Reading the interface of a minibinder on a ferredoxin domain

The surface this binder covers is made almost entirely of loops. One stretch offers a methionine, an isoleucine and cysteines, with charged residues at its edges, and another offers a phenylalanine with a glutamate nearby. They belong to the target, a 2Fe-2S ferredoxin-type domain-containing protein from Actinomycetes.

Target sequence: MPRFRLRRPEPAPAASSEGRFEVELRRSGRTVAVPPGVTVLDAIRARGVEIESMCRSGICGSCQTRVLAGRVEHRDGFLTEEERERFMTPCVSRAPAGERIVLDL

The starting minibinder, 78 residues long: GPNNIRILKTKVEVEKERIAVEVTFSNGEIRTMPGRKKVGVDIFLDAFADYLKDQGVSVKNVREVRAEVKRRLLEAMQ

In silico complex, binder last:
């Protein structure tokens, strides 16, 4: 990249490779963007959609939500491997950058 | 504000792989926080205490309840 394109920033470092993805809320008909540094839980709540939570740290599973489609990066300490096939914890879990996941909300 | 949310009682449950604490609040709500045993009692109870503070329970009441619940969980896990 020549210097003549100095307004084009370098990609973020690998430690901040966590990226933006989308969440489709099937029942409410909303699609929510989830930027880096914002939890799925908070992004959903910012759009006025209610979701249960207690610990918000991935250990209690109170926020667990059924996943209808898409890949999830699970970061909780609650769900079993079998449960992770169909559920995720929006308080801590995410999707890969550019992914679109569909939640039963 | 003047909302004095207090904890009226707690119940602990211990199962093979999971624990739970049920709390009854002075406003009539009853909530249950589940957790995995392998997370460890202190990590679980720190999350529980944070939740209680978020509900408006005084720091003093949270400390008292956390200590009592810890004792009961450890006893039930023996």
């Amino acid at each position: 990249m020549p210097r003549f394109r100095l307004r084009r920033p370098e990609p973020a470092p690998a430690a901040s490779s966590e990226g933006r993805f989308e969440v489709e809320l099937r029942r409410s008909g909303r699609t929510v963007a989830v930027p880096p540094g914002v939890t799925v839980l908070d992004a959903i709540r910012a759009r006025g959609v209610e979701i249960e939570s207690m610990c918000r740290s991935g250990i209690c599973g109170s926020c667990q939500t059924r996943v209808l489609a898409g890949r999830v990066e699970h970061r909780d300490g609650f769900l079993t491997e079998e449960e992770r096939e169909r559920f995720m914890t929006p308080c801590v879990s995410r999707a890969p950058a550019g992914e679109r996941i569909v939640l039963d909300l | 504000g003047p909302n004095n949310i207090r904890i009226l009682k707690t119940k602990v449950e211990v199962e093979k792989e999971r624990i739970a604490v049920e709390v009854t609040f002075s406003n009539g709500e009853i909530r249950t926080m589940p957790g995995r045993k392998k997370v460890g009692v202190d990590i679980f109870l720190d999350a529980f205490a944070d939740y209680l503070k978020d509900q408006g329970v005084s720091v003093k009441n949270v400390r008292e309840v956390r200590a009592e619940v810890k004792r009961r969980l450890l006893e039930a896990m023996q």

The structures are computed, and the effect of every edit is deduced from how a predicted interface is rated, so nothing here is measured.

At the start, the binder's third strand supplies R31, M33, P34 and R36, which lie along the target's E52, M54, C55, C60 and F78. Binder R18, on the second strand, reaches the target's F78 and E83. From the binder's first helix, F44 and A47 meet target I59, and Y51 meets target M54. Each trial edits the binder and is compared with the baseline, the best design so far.

Trial 1 is R18K/A47D. Binder R18 lies against the target's F78 and forms a salt bridge with E83, while A47 rests on target I59. Put simply, R18K/A47D is predicted to make this binder stick much less tightly. The variant has no reliable placement on the target, so its contacts cannot be read. Lysine keeps the positive charge, whereas aspartate brings a charge up against a hydrophobic side chain. That makes A47D the likelier culprit, though the pair cannot be separated.

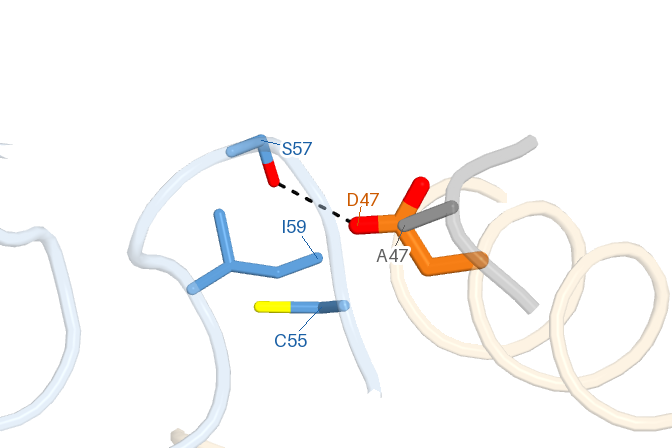
A47D near target C55, S57 and I59, with the old side chain in gray, the new one in orange and target residues in blue. Throughout, dashed lines are the polar contacts of just the one model drawn; some don't hold up in repeat predictions, and the text doesn't count them.

Trial 2 is R31N/Y51L. Binder R31 pairs with the target's E52, and both R31 and Y51 lean on target M54. The predicted binding outlook is strongly negative. Again the model cannot settle on a complex. Asparagine lacks the charge and reach of arginine, and leucine lacks the broad ring of tyrosine, so the edits may uncover the methionine from both sides.

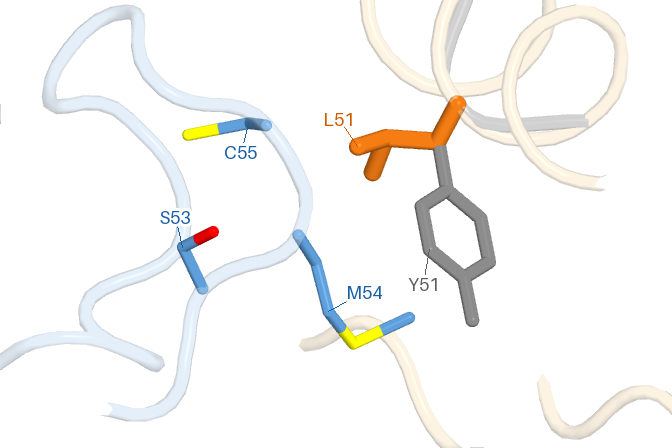
Y51L overlaid on the baseline pose, near target S53, M54 and C55.

Trial 3 is R18D/T32F. Binder R18 contacts the target's F78 and E83, and T32, on the third strand, only grazes target M54 and S62. Against the baseline, the variant is expected to bind more weakly. D18 makes no lasting contact, and F32 merely brushes M54. Binder P34 loses target F78, although binder V39 picks up target I59 and G77. A short, acidic side chain is probably a poor neighbour for E83 and a poor cover for F78, but T32F may share the cost.

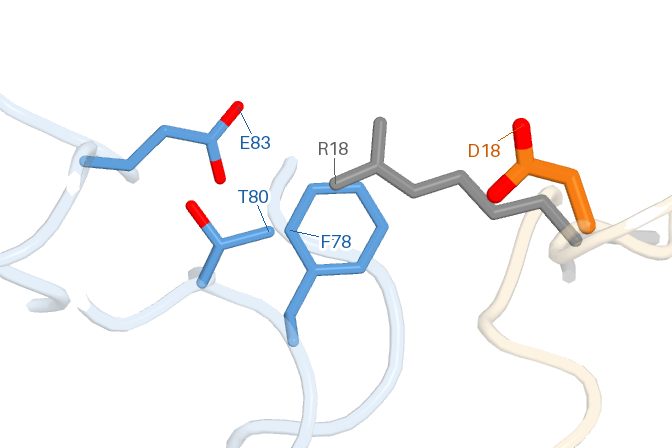
R18D near target F78, T80 and E83.

Trial 4 is D50S/M77L, in the binder's first and second helices respectively. Neither original residue has a regular partner on the target. When D50S/M77L is applied, predicted binding strengthens. The new residues also stay clear of the target, but binder V39, in a loop, now rests on target I59. The benefit may be indirect, perhaps a small change in how the binder sits. Both edits enter the baseline.

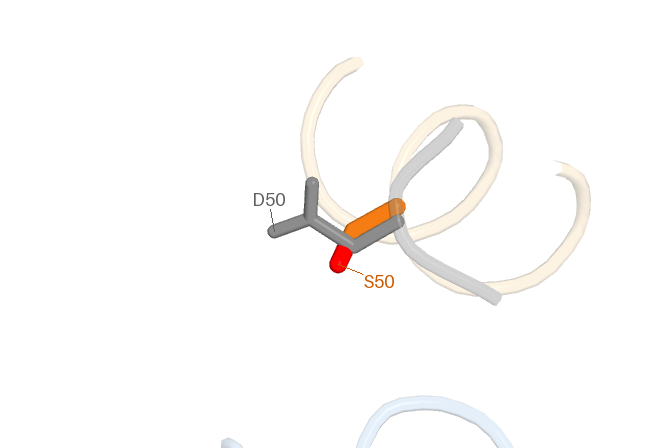
D50S, with no target residue close enough to draw.

Trial 5 is I43T/F48L/R72M. In the binder's first helix, I43 just skims target I59 and F48 has no consistent target contact; neither does R72 in the second helix. Introduce these edits and what you get is an improvement in predicted binding. T43 now sits against I59, binder F44 lets go of it, and L48 and M72 remain off the interface. Threonine is branched like isoleucine but smaller, and may fit this spot more comfortably, though no edit can be credited alone. All three are carried forward.

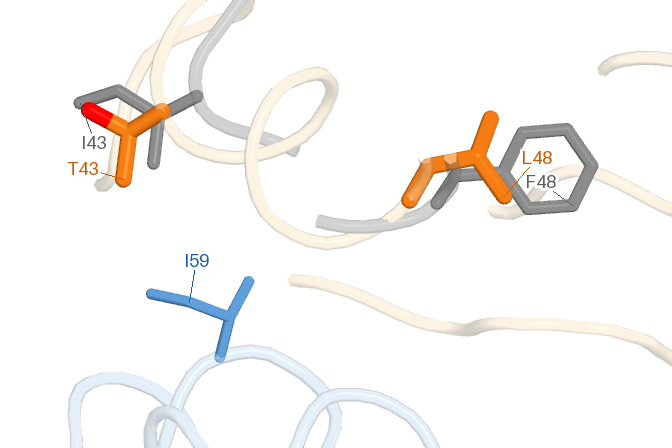
I43T and F48L, with target I59.

Trial 6 is P34E/A47E. Binder P34 lies between the target's C60 and F78, and A47 touches target I59. For the target, the pairing is computed to be highly unfavorable. E34 keeps F78 but loses C60. E47 touches C55 and I59 and hydrogen-bonds to target S57. Elsewhere, binder R18 gains a hydrogen bond to the F78 backbone, while binder T43 loses I59. New contacts evidently do not guarantee a better design: placing carboxylates against largely nonpolar surface probably costs more than the hydrogen bonds repay.

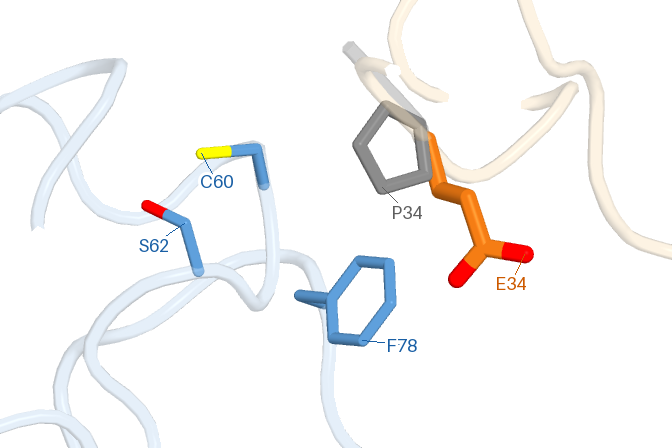
P34E near target C60, S62 and F78.

Trial 7 is V39W/A47V. Both binder residues rest on target I59. Put simply, V39W/A47V should loosen the predicted grip a great deal. No dependable arrangement of the complex emerges. Both replacements are hydrophobic and both are larger, so crowding around I59 is a reasonable guess. Being nonpolar does not seem to be enough here.

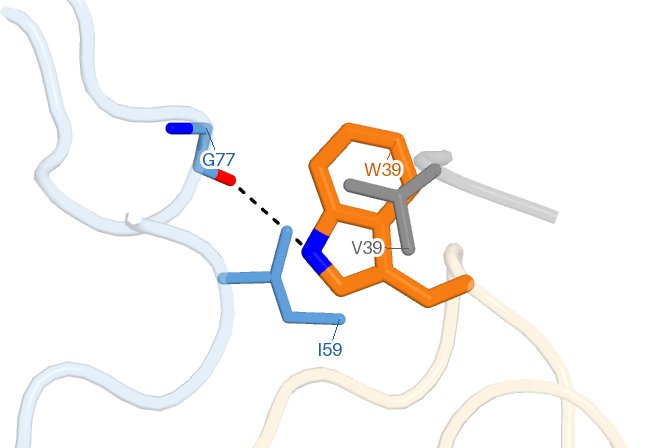
V39W near target I59 and G77.

Trial 8 is M33Y/G35M/R36K, all on the binder's third strand. M33 nestles among the target's M54, C55 and C60, and G35 lightly touches target I59 and F78. R36 lies on F78 and hydrogen-bonds to its backbone. The outlook for predicted binding is very poor. The model finds no convincing way to dock the variant. Tyrosine and methionine add bulk where the strand runs close to the target, and lysine lacks arginine's flat guanidinium group; any of these could be responsible.

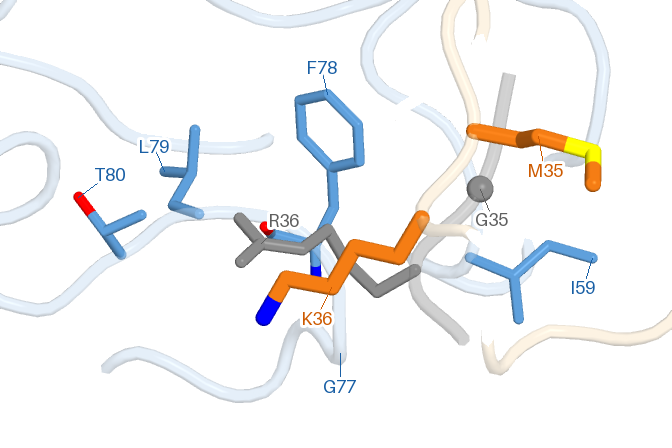
R36K and G35M near target I59, G77, F78, L79 and T80.

Trial 9 is R18K/Y51D. In this baseline, binder R18 lies on target F78 and Y51 on target M54. Set beside the baseline, the variant is predicted to bind far more weakly. K18 keeps F78 and forms a salt bridge with target E83, D51 still touches M54, and binder T43 loses target I59. Since the lysine appears to do arginine's job, suspicion falls on Y51D, which offers the methionine a small charged group in place of an aromatic face.

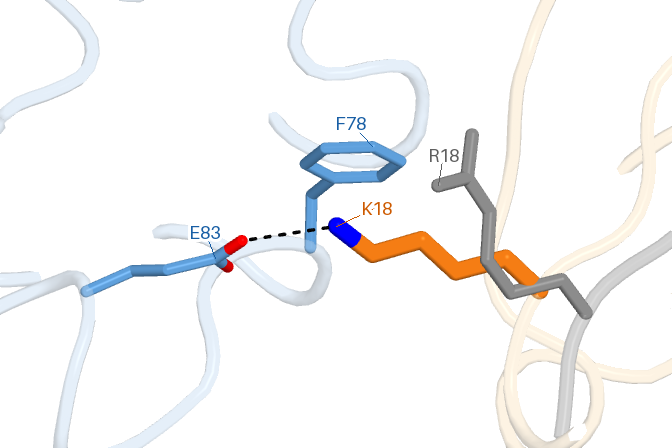
R18K near target F78 and E83.

Trial 10 is V23L/K38R/K53R, in the binder's second strand, a loop and the first helix. None of the three holds a stable contact with the target. With these edits applied, modelled binding weakens. The replacements make no such contact either, yet binder M33 loses target C60, and binder F44 takes over from T43 on target I59. Conservative edits away from the interface can apparently shift it, though the contacts do not reveal which edit does so.

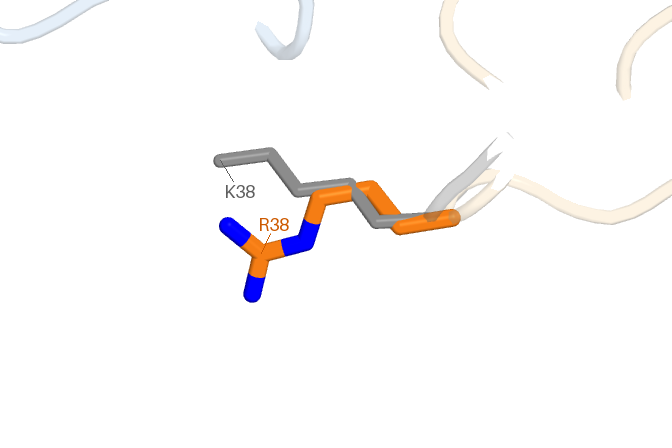
K38R, with no target residue near enough to show.

Trial 11 is R18K/M33L. Binder R18 rests on target F78, and M33 on target M54, C55 and C60. Introduce R18K/M33L and the result is a steep decline in predicted binding. K18 now only brushes F78 and E83, while L33 keeps M54 and C60 but loses C55. Methionine's long, flexible chain may fill this site in a way that branched leucine cannot. The lysine is also less engaged than in trial 9, so both edits may matter.

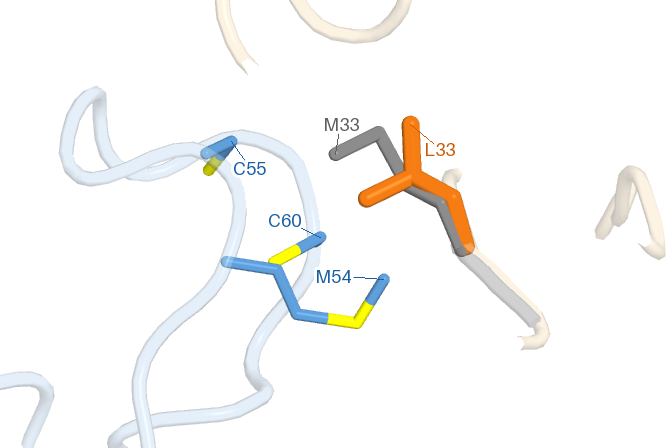
M33L near target M54, C55 and C60.

Trial 12 is I19M/K53R, in the binder's second strand and first helix. Neither residue is in regular touch with the target. The computed effect on binding is favorable. M19 and R53 also stay off the target, and the contacts offer no explanation. K53R appeared in trial 10 with the opposite outcome, a reminder that a combination's result cannot be assigned to each member. Both edits join the baseline.

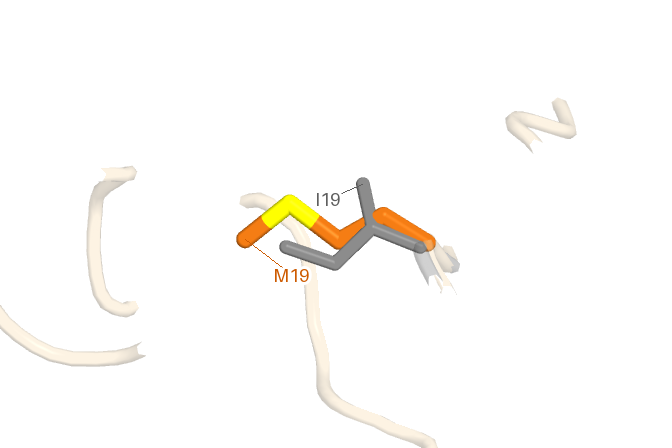
I19M, with no target residue within drawing range.

Trial 13 is A47S/Y51R/D54E, along the binder's first helix. A47 touches target I59, Y51 touches target M54, and binder D54 forms a salt bridge with target R56 in this baseline. Put simply, these edits are expected to make the binder stick far less tightly. Its position on the target becomes uncertain. Glutamate preserves the charge at binder position 54, so the likelier trouble is that serine and arginine make a hydrophobic helix face more polar.

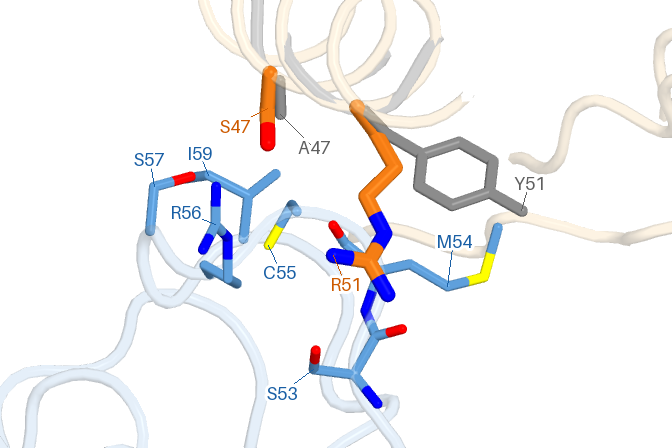
A47S and Y51R overlaid on the baseline pose, near target S53, M54, C55, R56, S57 and I59.

Trial 14 is T10I/K38R/V59E. Binder K38 grazes target G77, while binder T10, on the first strand, and binder V59, on the second helix, have no persistent target contact. The predicted binding outlook is negative. None of the new residues holds on to the target, and binder V39 loses its contact with G77. K38R has now appeared in two setbacks and may disturb the loop that carries V39, but it has company both times.

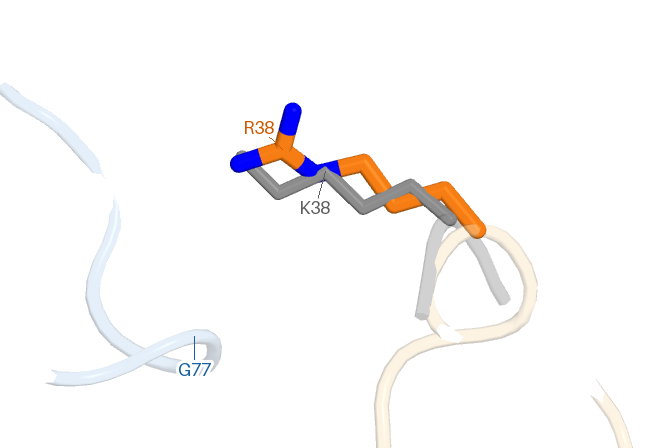
K38R near target G77.

Trial 15 is R18E/P34D/Y51H. Binder R18 engages the target's F78 and E83, P34 engages C60 and F78, and Y51 engages M54. Compared with the baseline, the variant binds much more weakly in the prediction. No trustworthy pose remains to inspect. Plausibly, E18 repels target E83, D34 puts charge into a nonpolar contact, and the smaller, more polar histidine covers M54 less well.

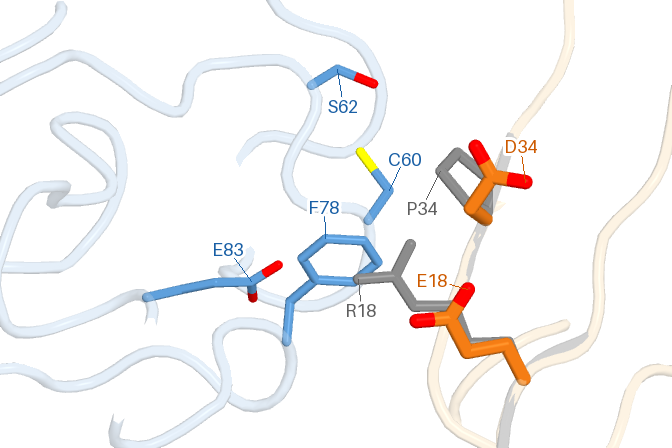
P34D and R18E overlaid on the baseline pose, near target C60, S62, F78 and E83.

Trial 16 is P34R/L77M. Binder P34 touches target C60 and F78. Binder L77 has no regular target contact, and its edit restores the starting residue. When P34R/L77M is applied, binding is expected to weaken. R34 keeps F78 but loses C60, as E34 did, and binder M77 stays off the target. The hydrogen bond to the F78 backbone passes from binder R36 to R18, and binder V39 loses target G77. Compact proline seems to suit this gap better than a side chain of either charge, although the reversion may contribute.

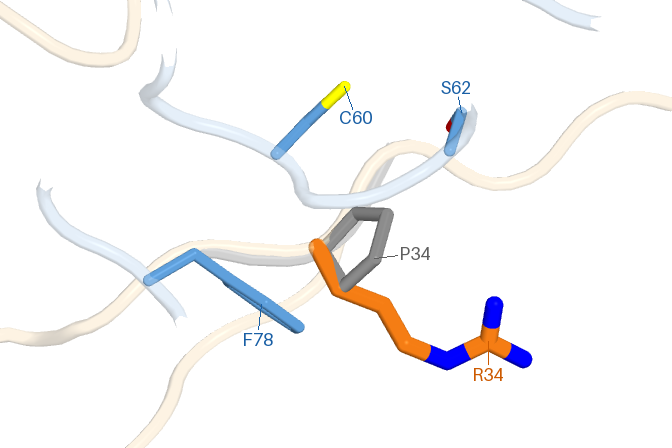
P34R near target C60, S62 and F78.

Trial 17 is R31Y/M33F. Binder R31 pairs with target E52 and lies on M54, and M33 touches target M54, C55 and C60. Introduce R31Y/M33F and predicted binding falls sharply. F33 retains the methionine's partners, but Y31 has no lasting hold on the target. Losing the salt bridge and the cover over M54 is the most visible cause, though a rigid ring at position 33 may also fit less well.

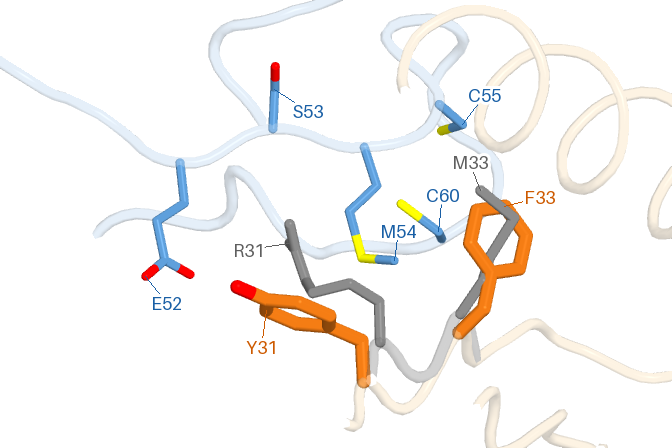
M33F and R31Y near target E52, S53, M54, C55 and C60.

The best design overall is the baseline from trial 12, carrying I19M/I43T/F48L/D50S/K53R/R72M/M77L. It is predicted to bind far better than the starting design, and its interface is modelled with confidence.

Final sequence: GPNNIRILKTKVEVEKERMAVEVTFSNGEIRTMPGRKKVGVDTFLDALASYLRDQGVSVKNVREVRAEVKRMLLEALQ

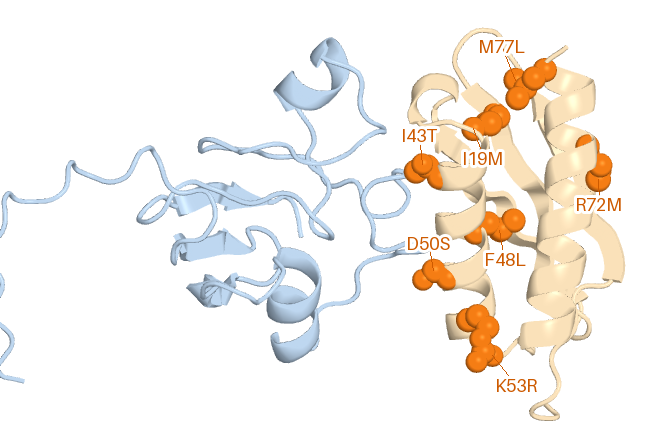
The whole final complex, with the target in pale blue, the binder in pale orange and side chains that differ from the start as orange spheres.

The predictions favor a nonpolar centre with matched charges around its rim, bearing in mind that no edit is tested alone. In the centre, they favor flexible M33 against the target's M54, C55 and C60, compact P34 between C60 and F78, and aromatic Y51 on M54. Target I59 appears to want modest side chains around it, supplied by binder V39, T43 and especially the small, nonpolar A47. At the rim, binder R31 pairs with target E52, R18 with E83, and D54 with R56, while binder R18 and R36 cover target F78 and R36 hydrogen-bonds to its backbone.

The predictions argue against charge at binder positions 34, 47 and 51, extra bulk around target I59, replacing M33 or Y51, and giving up the arginines, even for lysine. The predicted gains come from combinations that preserve these residues and mostly edit positions off the interface, although such edits can also set a design back.